The site on sulfur reduction protein DsrE poses a mixed chemical problem. A strand edge offers backbone groups that need hydrogen-bond partners, the sheet and helix beside it present greasy side chains, and charged residues line the rim. A binder has to cover the nonpolar surface without stranding the polar groups.

Target sequence: MNLGIILTSGIANSGVNTALKLADAALKKHNVKIFCYEDGVSVTKKGQEPMRNFVNVGNEIEGLINRGLDVMICGSCARARGIKENELINRVRTG

Starting minibinder, 93 residues: MRRRRRYELDADPEFRRELRSGGFRRIFESGIEFFMEDGDDWLVVIISPRRRPRRVELEWEDEEGLEILELVETLDRDNGDDFNVAIVRVSRD

All structures and outcomes here were computed by prediction, with nothing measured at the bench. The starting model laid the binder's second strand along the target's strand edge, with its second helix over the sheet and its third near the target's helix.

## Round 1: F34W

Binder F34, in the second helix, lay against target K33, D70, M72 and R93 and hydrogen-bonded to K33 through its backbone. The F34W variant, set against the starting design, was a stronger predicted binder and became the running best.

The tryptophan gave up R93 and the hydrogen bond but reached target I34, F35 and V71. Binder F24, D38 and L43 also gained contacts. The larger ring may have covered more sheet, or helped the whole binder settle.

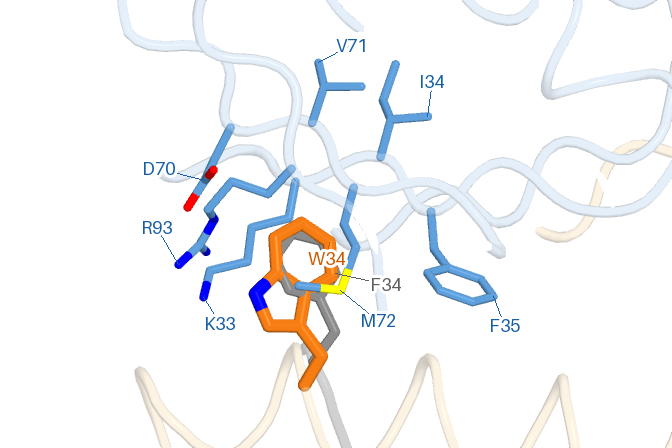
F34W beside target K33, I34, F35, D70, V71, M72 and R93, with the old side chain gray, the new one orange and target residues blue. Throughout, dashed lines are the polar contacts of just the one model drawn; a bond that most other predictions lack is treated as absent in the text.

## Round 2: L75I

In the third helix, binder L75 rested on target T18, K21 and L22. The way I see the prediction, L75I was a non-event for binding, and it was not kept.

Isoleucine touched the same residues, and binder I68 picked up target M1. This patch apparently accepted either branching pattern.

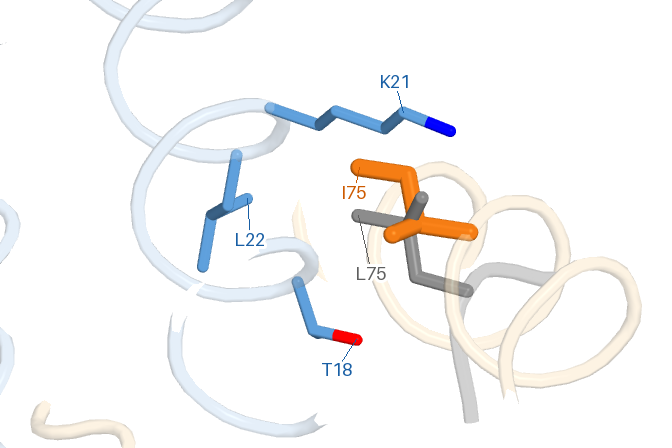
L75I with target T18, K21 and L22.

## Round 3: V44E

Binder V44 sat in the pairing strand, against target I6. Introduced into this binder, V44E was a large setback for predicted binding and was dropped.

The model could no longer place the binder reliably, so there were no new contacts to read. Most likely, a carboxylate next to I6 would lose its water without finding a compensating partner.

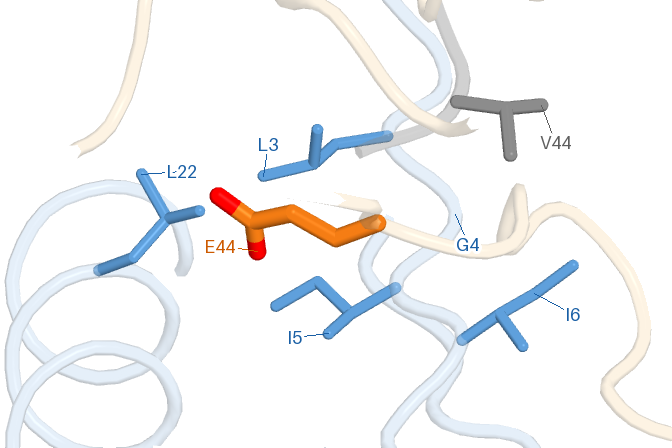
V44E, laid onto the earlier design's pose, with target L3, G4, I5, I6 and L22.

## Round 4: D41I

Near the start of that strand, binder D41 made a backbone hydrogen bond to target N2. The modeled complex suggested that D41I greatly loosened binding, so the aspartate stayed.

No trustworthy arrangement emerged. Isoleucine has the same backbone groups, so that bond alone doesn't explain the loss. I suspect aspartate supported the turn into the strand, a geometry that branched residues often suit poorly.

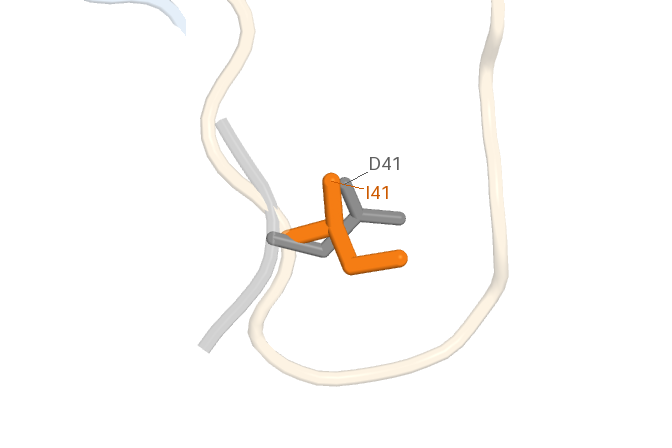
D41I, with no target residue near enough to be drawn.

## Round 5: I27M

Binder I27, in the second helix, touched target F35 and Y37. For predicted binding, I27M was beneficial, and it joined F34W in the running best.

Methionine kept Y37 and traded target F35 for I6 and T8. Binder S30 now met target F35, while binder F24 and F28 lost their hold on Y37 and I6, respectively. The longer, flexible chain probably reached toward the target's strand more easily.

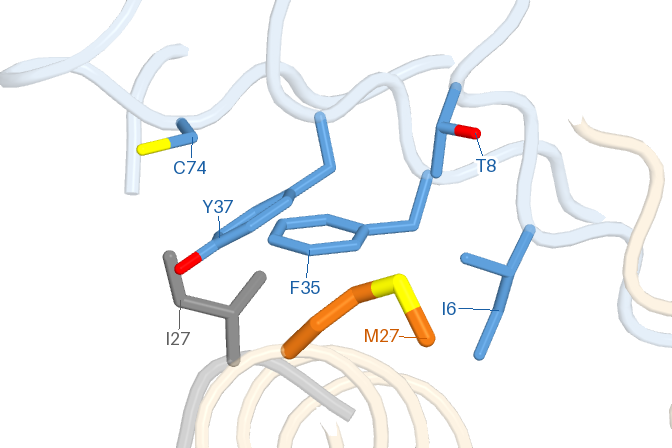
I27M among target I6, T8, F35, Y37 and C74.

## Round 6: I46V

Binder I46, in the pairing strand, leaned on target I6. The I46V variant was predicted to bind about as well as the running best and was not adopted.

Valine still reached I6, and binder F28 regained its contact there. The extra carbon of isoleucine seemed dispensable.

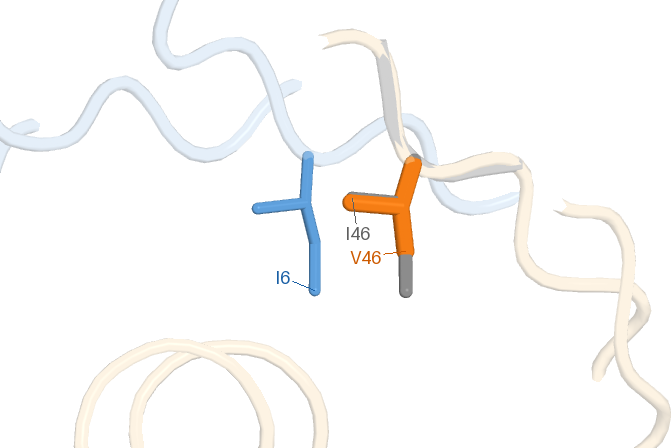
I46V next to target I6.

## Round 7: F35G

From the second helix, binder F35 covered target G4, I6, K33 and F35. As I read the model, F35G was a large loss for binding, and it was discarded.

Glycine only grazed K33, the binder shifted, and binder S30, W34 and D38 each lost a contact. Target G4 has no side chain, so the ring had probably filled the hollow above it. Glycine may also have weakened the helix.

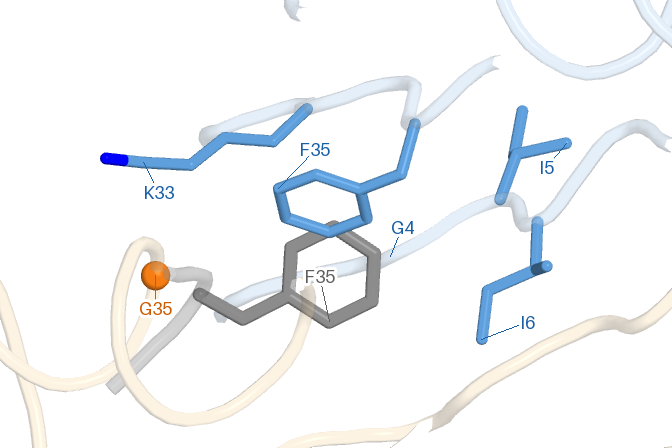
F35G with target G4, I5, I6, K33 and F35.

## Round 8: G23R

Binder G23, also in the second helix, had no consistent contact with the target. In this binder, G23R was a neutral change for predicted binding and was left out.

The arginine did form a salt bridge with target E38. Exposed ion pairs often barely repay the cost of shedding water and ordering a long side chain, which may have been the case here.

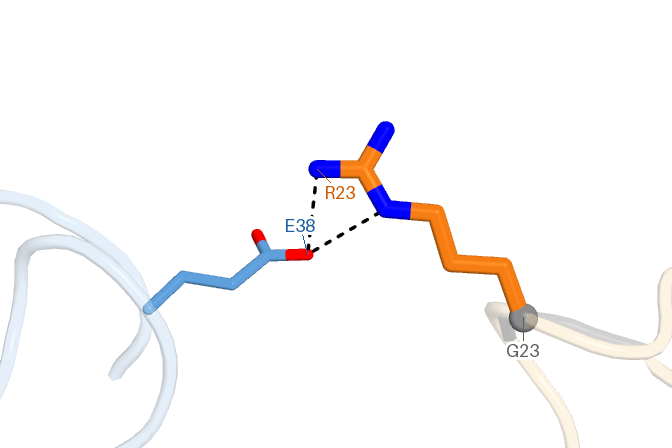
G23R and target E38.

## Round 9: W34F

This substitution restored the original residue where binder W34 touched target K33, I34, F35, D70, V71 and M72. The modeled complex suggested that W34F did not appreciably change binding, and the running best kept tryptophan.

Phenylalanine held all of these except I34. Binder positions 34 and 35 gained backbone hydrogen bonds to target K33, and binder E37 paired with target R93. These may have offset the smaller ring. With M27 present, the advantage tryptophan showed in round 1 was no longer evident.

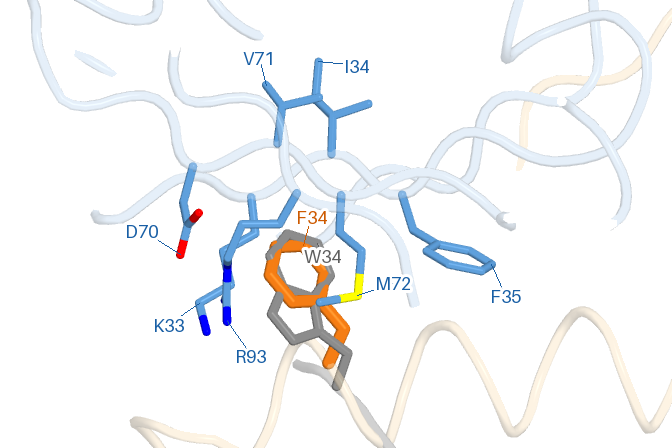
W34F with target K33, I34, F35, D70, V71, M72 and R93.

## Round 10: L71M

Binder L71, in the third helix, contacted target L22. For computed binding, L71M was inconsequential, so leucine remained.

Methionine added target A25, while binder L75 lost target T18. It looked like an even trade along the target's helix.

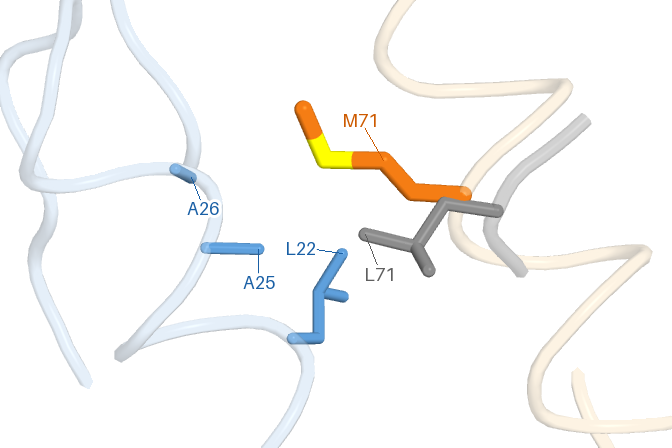
L71M facing target L22, A25 and A26.

## Round 11: F28I

Binder F28, in the second helix, only brushed target I6. The F28I variant, set against the running best, was a weaker predicted binder and was set aside.

Isoleucine actually made firmer contact with I6, so the contacts don't account for this. Perhaps the ring supported the binder's own core, or the branched replacement suited the helix less well.

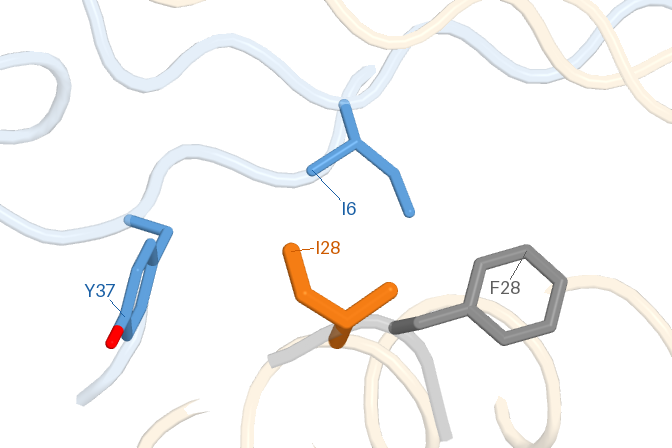
F28I near target I6 and Y37.

## Round 12: L43A

In the pairing strand, binder L43 touched target M1 and L3, and its backbone paired with target N2 and G4. By my reading of the prediction, L43A was a gain for binding, and it entered the running best alongside F34W and I27M.

Alanine lost the side-chain contacts but kept the pairing. Binder R89 now reached target M1 and binder L71 reached A25, though binder L75 let go of T18. Removing bulk plausibly let the neighboring parts seat more comfortably.

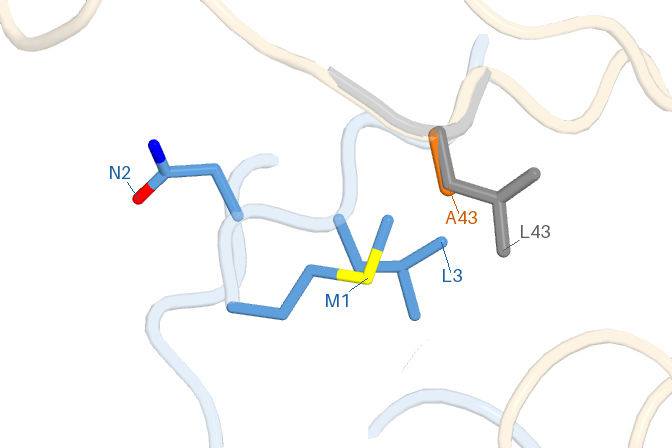
L43A beside target M1, N2 and L3.

## Round 13: I47R

Further along the strand, binder I47 nestled among target L7, G15, T18 and A19, with backbone hydrogen bonds to I6 and T8. Introduced here, I47R was a severe setback for predicted binding and was rejected.

Arginine found no lasting contact. The binder moved, and its F35, P49 and D82 lost contacts too. A long, charged side chain presumably could not fit this small, mostly nonpolar pocket.

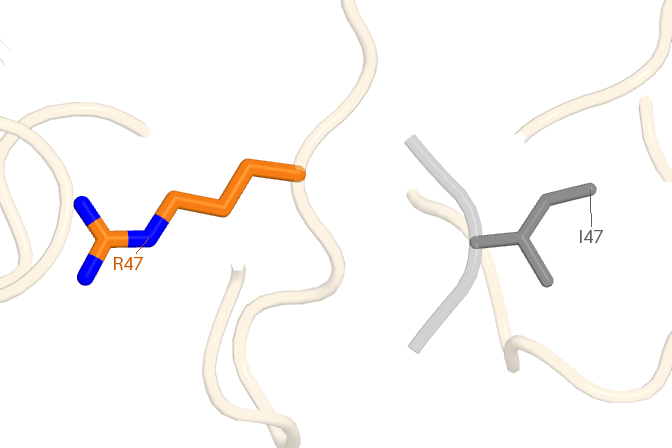
I47R, with the old binder laid onto the new pose and no target residue close enough to draw.

## Round 14: F35L

In the running best, binder F35 spanned target G4, I5, I6, K33 and F35. The modeled complex suggested that F35L loosened binding sharply, so phenylalanine stayed.

Leucine reached only G4 and K33, and binder R89 lost target M1. Taken with the glycine result, this suggested that the hollow needed the ring's reach and flat shape, beyond simple greasiness.

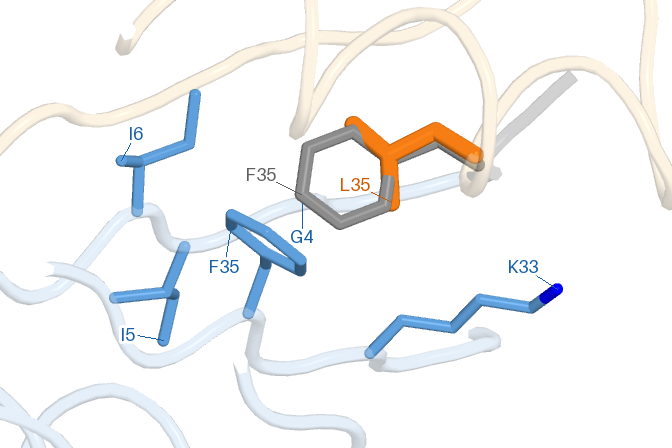
F35L against target G4, I5, I6, K33 and F35.

## Round 15: I46V

This substitution returned, now with A43 present and binder I46 still against target I6. For predicted binding, I46V again made no real difference and was not carried forward.

Valine preserved the contact, suggesting that either branched side chain was enough in both backgrounds.

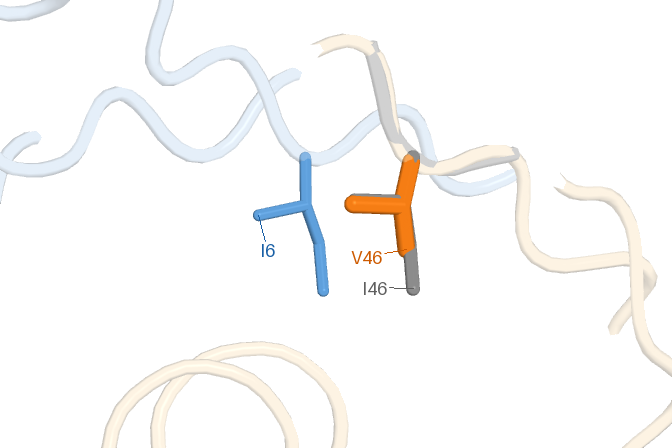
I46V alongside target I6.

## Round 16: I47F

Binder I47 still occupied the pocket formed by target L7, G15, T18 and A19. The I47F variant was predicted to bind far more weakly than the running best and was not kept.

Phenylalanine retained the backbone bonds and exchanged target L7 for I5 and L22. Binder E67 gained target K29, while binder W34 lost its hydrogen bond to K33 and binder R89 lost M1. The contacts alone don't explain so large a drop, but as with arginine, the side chain may have been too big.

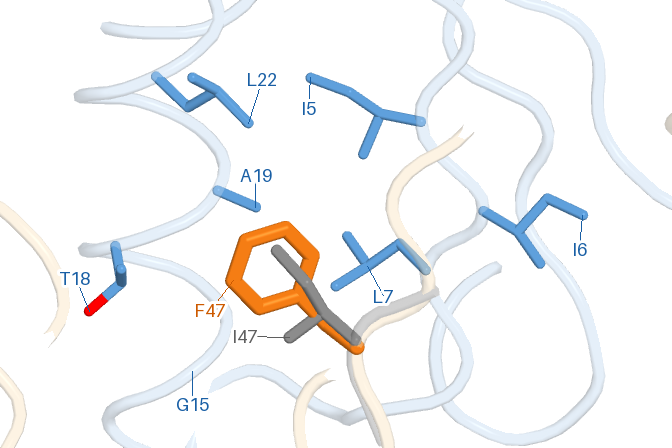
I47F among target I5, I6, L7, G15, T18, A19 and L22.

## What the predictions favor

The best design carried I27M, F34W and L43A. It had a confidently modeled interface and was predicted to bind far better than the start.

Final sequence: MRRRRRYELDADPEFRRELRSGGFRRMFESGIEWFMEDGDDWAVVIISPRRRPRRVELEWEDEEGLEILELVETLDRDNGDDFNVAIVRVSRD

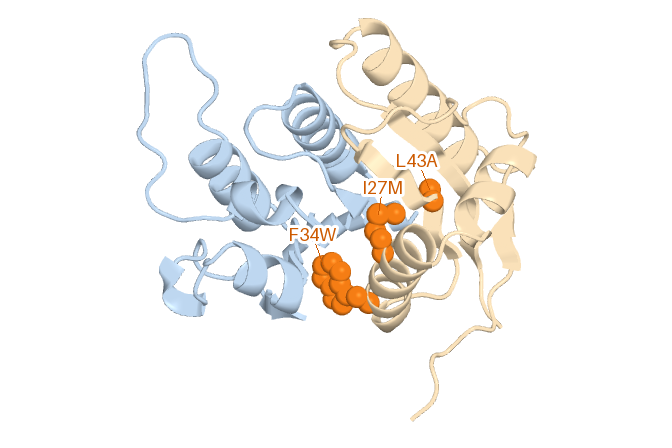
The final complex, with the target pale blue, the binder pale orange and the side chains that differ from the start as orange spheres.

The predictions favor a binder strand whose positions 43, 45 and 47 pair with the backbone of target N2, G4, I6 and T8. Along it, they favor aspartate at 41, a small residue at 43, nonpolar valine at 44, isoleucine or valine at 46, and isoleucine in the pocket at 47.

Over the sheet, they favor binder phenylalanine at 35 and 28, methionine at 27, and an aromatic ring at 34, where tryptophan's edge depended on context. Binder 71 and 75 tolerated the similar nonpolar residues tried, and a salt bridge from 23 added no evident benefit.

The changes the models argue against most strongly are charge at binder 44 or 47, extra bulk at 47, a smaller side chain at 35 and isoleucine at 41.